Student: What is the target, and where is the binder modelled to sit?

Tutor: It is a PRC-barrel domain containing protein from Kribbella, possibly just one domain of it. The site spans loops, strands and helical residues, including the proline-rich C-terminal tail.

Student: Here is the target sequence: MNSDRGPEESSAHTLVRLADVALELADPADDVRGRKVVDRNGDQVGKVDGLIIDEAERRVRFLEVGSGGFLGLGEHKQLVPVEAITRVDEDAVHIAPERTQVAGGPAYDPDLEPERRYYDDVYTYYDYPPFGGPYPR

And here is the starting minibinder, 72 residues long: MKVVLDNLSGYASITYYKKGNFQLARQILEDGSYVYWVYRDGKLVREFISDKKIDFEELYKIELERYLRELR

How should I read the comparisons?

Tutor: Each variant is compared with the parent sequence, the best design up to that point. Every structure, gain, loss and neutral effect is computed, not measured.

Student: Binder Gln27, on the second strand, lies against target Pro136 and Arg137 and hydrogen bonds to the Arg137 backbone. Would Q27E help or hurt the interaction?

Tutor: Hurt, by prediction. The variant cannot be placed reliably on the target. Glutamate lacks the amide hydrogen bond donor, which may cost it the hold on the tail.

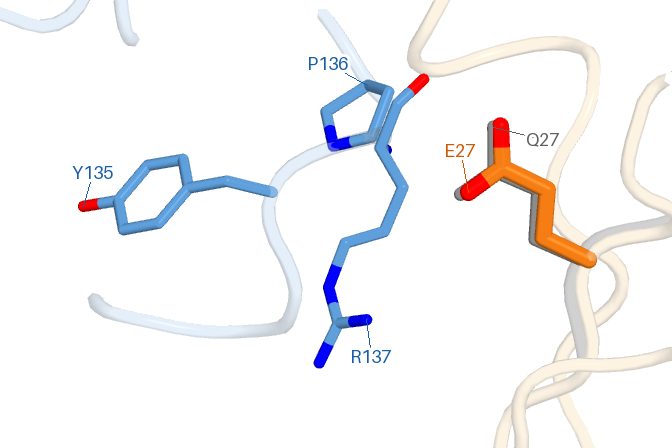
Q27E laid onto the parent's pose, with the old side chain gray, the new one orange, and target Tyr135, Pro136 and Arg137 blue. These views use one predicted model apiece and draw its polar contacts as dashes; only those that persist from model to model count as bonds in the text.

Student: Binder loop residue Asp6 touches target Val60, while Tyr11, in the binder's first helix, meets target Val82, Glu83 and Pro136. What is the net effect of D6I with Y11N?

Tutor: A net loss in predicted binding, with no dependable bound arrangement. Removing the aromatic ring may leave that patch uncovered, but either mutation could be responsible.

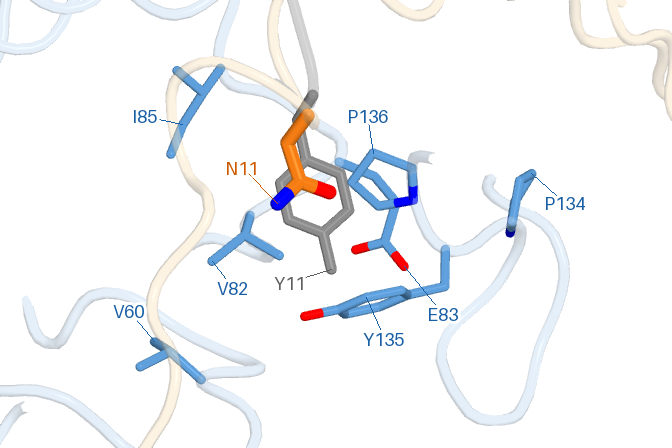
Y11N with target Val82, Glu83 and Pro136 among its neighbours.

Student: In the binder's loops, Val3 touches target Ala26 and Lys53 has no steady partner. Up, down or flat: how does V3K with K53E affect binding?

Tutor: Up, as computed, and this becomes the parent sequence. Lys3 keeps the Ala26 contact and adds a salt bridge to target Glu24, while the binder's Leu5 backbone gains a hydrogen bond to target Arg59. Glu53 finds no steady partner either, so the bridge is a plausible cause, though the mutations are not separated.

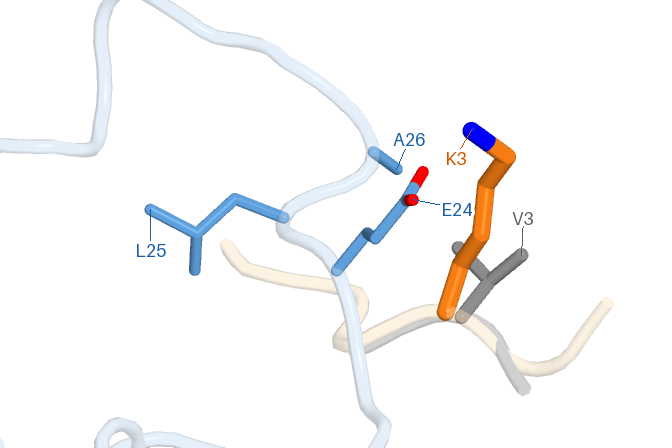
V3K beside target Glu24, Leu25 and Ala26.

Student: Binder Gln27 still holds target Pro136 and Arg137. Would Q27W help or hurt?

Tutor: It is predicted to hurt, and the binder's placement becomes uncertain. Tryptophan can stack on proline, but it may be too bulky here.

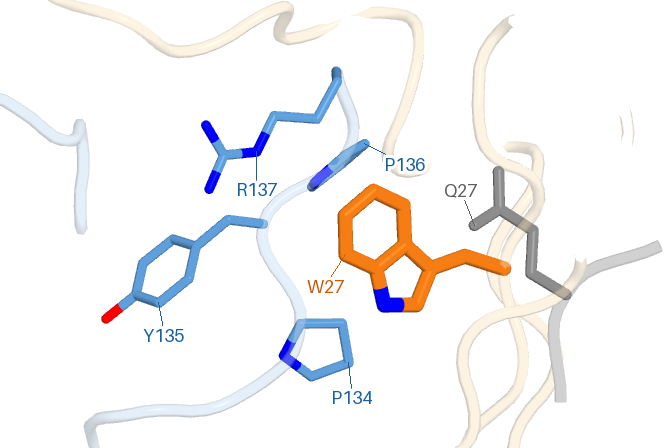
Q27W beside target Pro134 through Arg137.

Student: Gln23, on the binder's second strand, hydrogen bonds to the backbone of target Tyr128. What is the net effect of Q23S?

Tutor: No net effect is predicted, so the parent sequence stays. Ser23 touches target Pro129 instead, and binder Lys2 loses contact with target Leu23. The glutamine's hydrogen bond seems to add little.

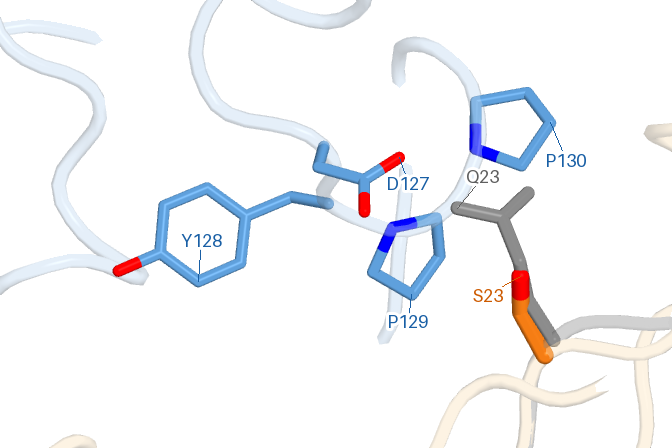
Q23S near target Asp127 through Pro130.

Student: Ser9, in the binder's first helix, rests against target Val88. Is binding up, down or flat with S9M?

Tutor: Flat, in the prediction. Met9 touches the same valine. Binder Met1 picks up target Ala22 and binder Asp6 picks up target Arg59, but extra contacts need not bring a benefit.

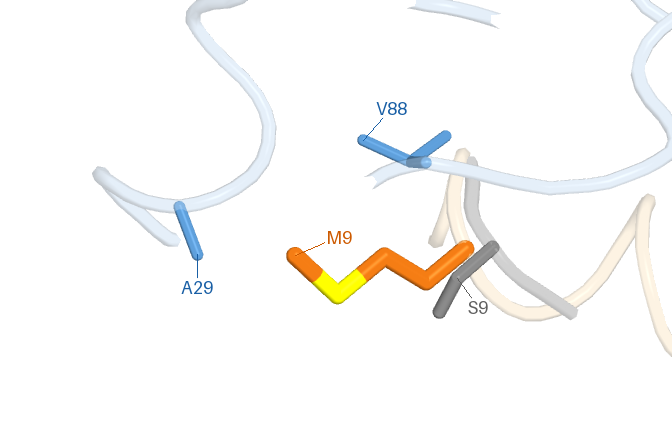
S9M with target Ala29 and Val88.

Student: At the binder's N-terminus, Met1 touches target Glu24. Lys2 lies against target Leu23 and the like-charged Arg58, and pairs backbones with Glu24. Would M1E with K2M help or hurt?

Tutor: Neither, really, as modelled. Glu1 has no lasting contact, while Met2 keeps the lysine's partners without its charge. Backbone pairing may matter more here than the side chain, or the two mutations may offset each other.

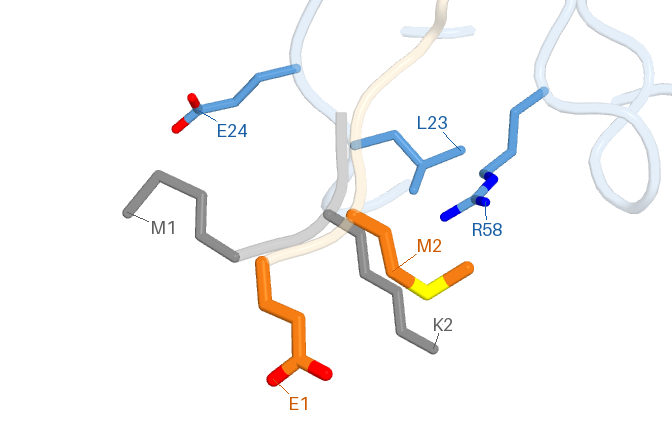
M1E and K2M near target Leu23, Glu24 and Arg58.

Student: Ala12, in the binder's first helix, touches target Thr86. What is the net effect of A12G?

Tutor: No net change in expected binding. Gly12 only grazes target Ile85 and Thr86, which suggests that the alanine methyl contributes little.

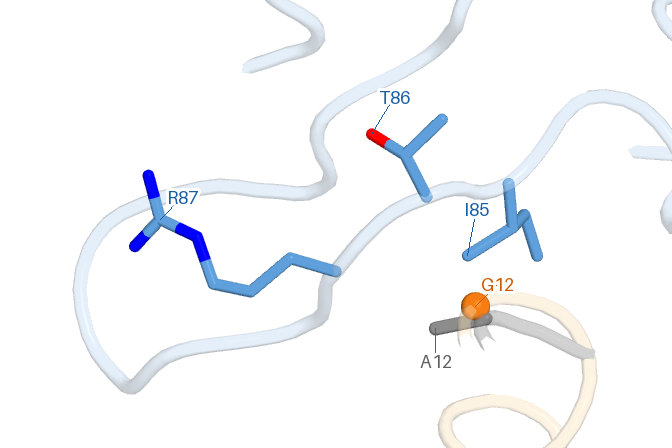
A12G beside target Ile85, Thr86 and Arg87.

Student: Binder Asp6 touches target Val60 and hydrogen bonds to its backbone. Up, down or flat for D6G?

Tutor: Predicted binding goes up, and D6G joins the parent sequence. The backbones of binder Gly6 and Asn7 now hydrogen bond to target Asp30. Binder Leu5 trades its bond to target Arg59 for backbone pairing with Val60 and contact with Tyr135. Glycine probably lets the loop settle differently, and removing a negative charge may ease the approach to Asp30.

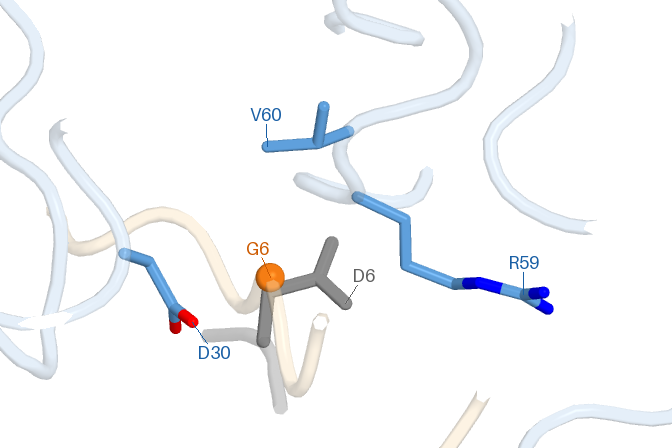
D6G with target Asp30, Arg59 and Val60.

Student: Besides that bond, binder Asn7 touches target Tyr135 and Pro136 and hydrogen bonds to the proline's backbone. Lys18, on the binder's first strand, forms a salt bridge with target Asp127. Would N7L with K18F help or hurt?

Tutor: Hurt badly, by prediction, and no trustworthy complex emerges. Neither hydrophobic side chain can reproduce those polar interactions, a likely explanation, although each mutation's share is unknown.

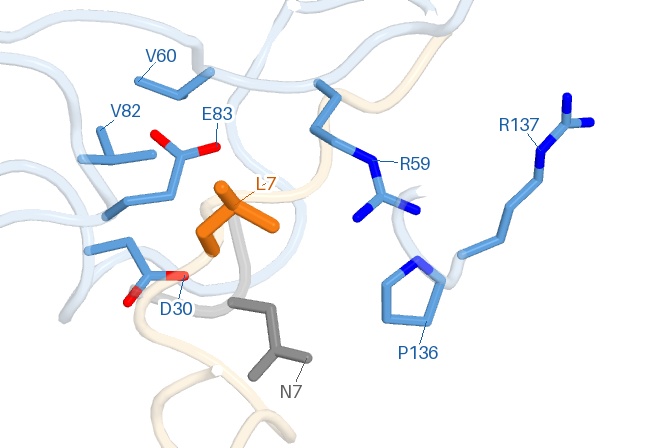
N7L with surrounding target residues, including Asp30, Arg59 and Pro136.

Student: Binder Tyr11 now hydrogen bonds to target Arg59 while covering Val82, Glu83 and Pro136. Binder Ala12 meets target Ile85 and Thr86. What is the net effect of Y11W with A12Y?

Tutor: A large net loss in computed binding. Trp11 additionally reaches target Pro134 and Tyr135, and Tyr12 reaches target Arg87. However, the Arg59 bond disappears, and binder Gln23 lets go of target Tyr128 and Pro129. Together, the larger rings may shift the binder out of a better fit.

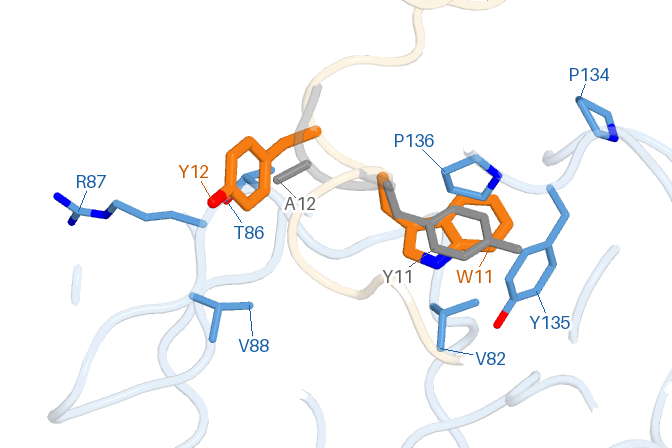
Y11W and A12Y near target Val82, Thr86, Arg87 and Pro134 through Pro136.

Student: Binder Lys2 sits against target Arg58, and binder Gln27 against target Pro136 and Arg137, bonded to the latter's backbone. Up, down or flat for K2V with Q27M?

Tutor: Flat, as predicted. Val2 and Met27 keep those neighbours, though the hydrogen bond goes, as does the one from binder Asn7 to target Pro136. So the Gln27 bond looks dispensable, at least alongside Val2. Glutamate's charge and tryptophan's bulk may better explain the earlier losses, since methionine is neutral and flexible.

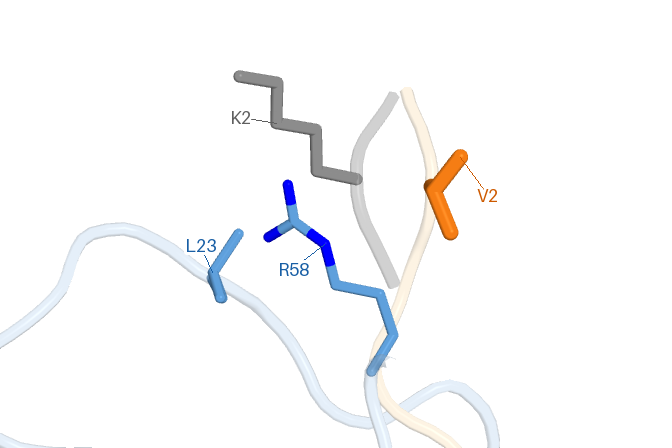
K2V with target Leu23 and Arg58.

Student: With binder Lys2 still beside target Arg58, and the Gly6 backbone bonded to target Asp30, would K2Q with G6K help or hurt?

Tutor: The prediction is that it hurts. Gln2 still touches Arg58. Lys6 gives up Asp30, bonds to the backbone of target Pro136 and lies against the positive Arg59, while binder Leu5 loses its pairing with target Val60. Repulsion and a rearranged loop are plausible causes, though G6K is not isolated.

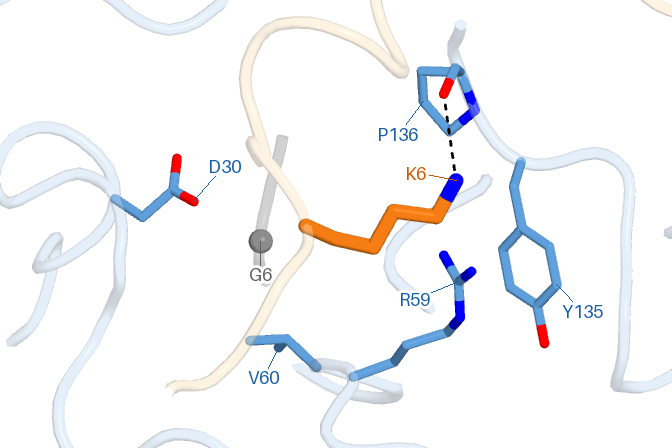
G6K among target Asp30, Arg59, Val60, Tyr135 and Pro136.

Student: In this parent sequence, Gln23 bonds to the backbone of target Tyr128 and also touches Pro129. What is the net effect of Q23S now?

Tutor: No net effect on modelled binding. Ser23 has no persistent contact, and binder Tyr39 loses Pro129 too. Again, the glutamine appears replaceable.

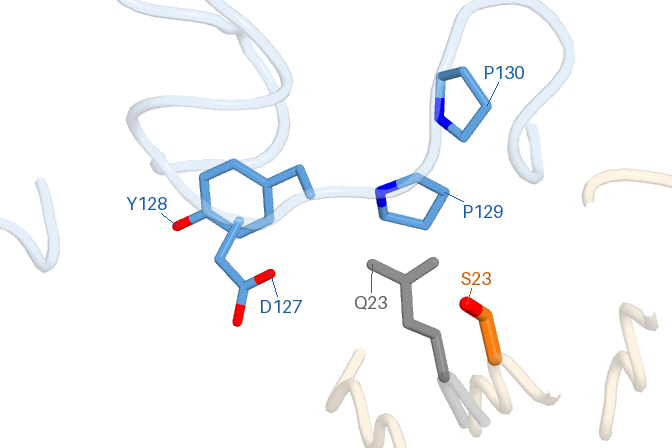
Q23S alongside target Asp127, Tyr128, Pro129 and Pro130.

Student: Binder Tyr11 contacts target Arg59, Val82, Glu83 and Pro136, and binder Ala12 contacts target Ile85 and Thr86. Up, down or flat for Y11R with A12L?

Tutor: Sharply down, as computed. Arg11 forms a salt bridge with Glu83 and bonds to the backbone of target Pro134, but loses the Arg59 bond and approaches target Arg61. Leu12 touches target Thr86 and Arg87. Charge repulsion, the missing ring and added bulk could all contribute.

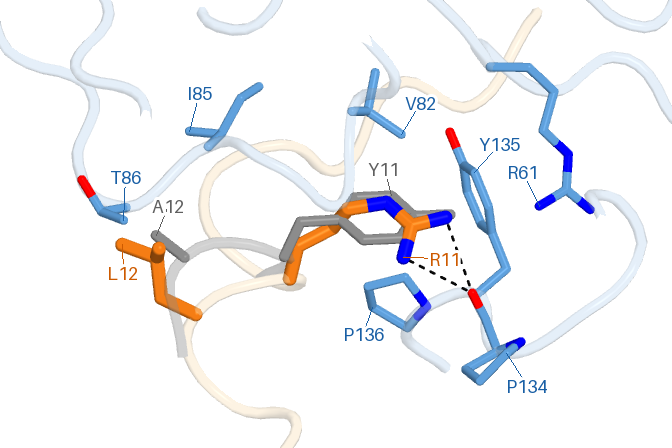
Y11R and A12L near target Arg61, Val82, Thr86 and Pro134.

Student: Would Y11K alone, replacing that same tyrosine with those same partners, help or hurt?

Tutor: It is expected to hurt. Lys11 also bridges to target Glu83 and bonds to the Pro134 backbone, but the Arg59 bond is gone. Binder Asn7 loses its bond to target Pro136, and binder Lys18 its bridge to target Asp127. Every variant replacing Tyr11 fares worse, suggesting that its ring and hydroxyl together suit this partly hydrophobic, partly charged patch.

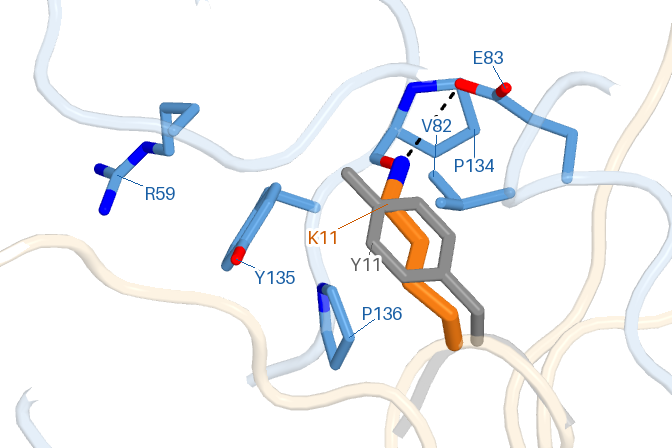
Y11K with target Arg59, Val82, Glu83 and Pro134 through Pro136.

Student: Binder Lys3 touches target Ala26 and bridges to Glu24, while binder Gln23 engages target Tyr128 and Pro129. What is the net effect of K3Q with Q23M?

Tutor: A large net gain in predicted binding, and both mutations enter the parent sequence. Gln3 keeps only Ala26, and Met23 only Pro129. Binder Tyr11, Ala12 and Ile14 gain target Tyr135, Arg87 and Pro134 respectively, while the binder's N-terminal loop sheds some contacts. Methionine may suit the nonpolar proline ring, but neither mutation is isolated, and the contacts do not explain so large a gain.

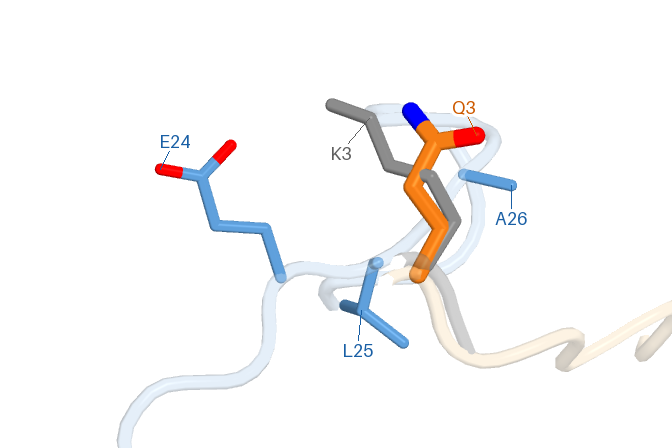
K3Q beside target Glu24, Leu25 and Ala26.

Student: Which design comes out best overall?

Tutor: That variant, which carries V3Q, D6G, Q23M and K53E relative to the start. It is predicted to bind far better, with a confidently modelled interface. Its sequence is: MKQVLGNLSGYASITYYKKGNFMLARQILEDGSYVYWVYRDGKLVREFISDKEIDFEELYKIELERYLRELR

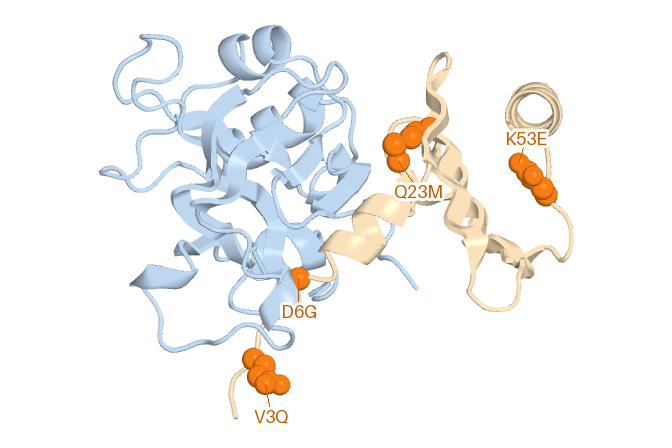
The final complex, with the target pale blue, the binder pale orange and the side chains that differ from the start as orange spheres.

Student: So what does this target want from a binder?

Tutor: The predictions favor an N-terminal loop that binds largely through its backbone, pairing with target Glu24, Ala26, Arg58 and Val60, with glycine at binder position 6 beside target Asp30. Binder Val4 and Leu8 supply hydrophobic contacts, though neither is varied. Position 11 favors tyrosine, covering target Val82 and Pro136 and bonding to Arg59, with a small neighbour at position 12.

Along the target's tail, they favor keeping the binder's polar Asn7 and Lys18, a neutral, flexible side chain at 27, and Met23 in combination with Gln3. Binder Tyr16, Trp37 and Tyr39 lay rings against that tail, and Glu47 pairs with target Arg137, all untested by mutation.

The predictions discourage negative charge or a large ring at binder position 27, positive charge at 11 and possibly 6, bulky pairs at 11 and 12, and hydrophobic replacements at 7 and 18 together, and they do not reward a new salt bridge that comes at the cost of the existing fit.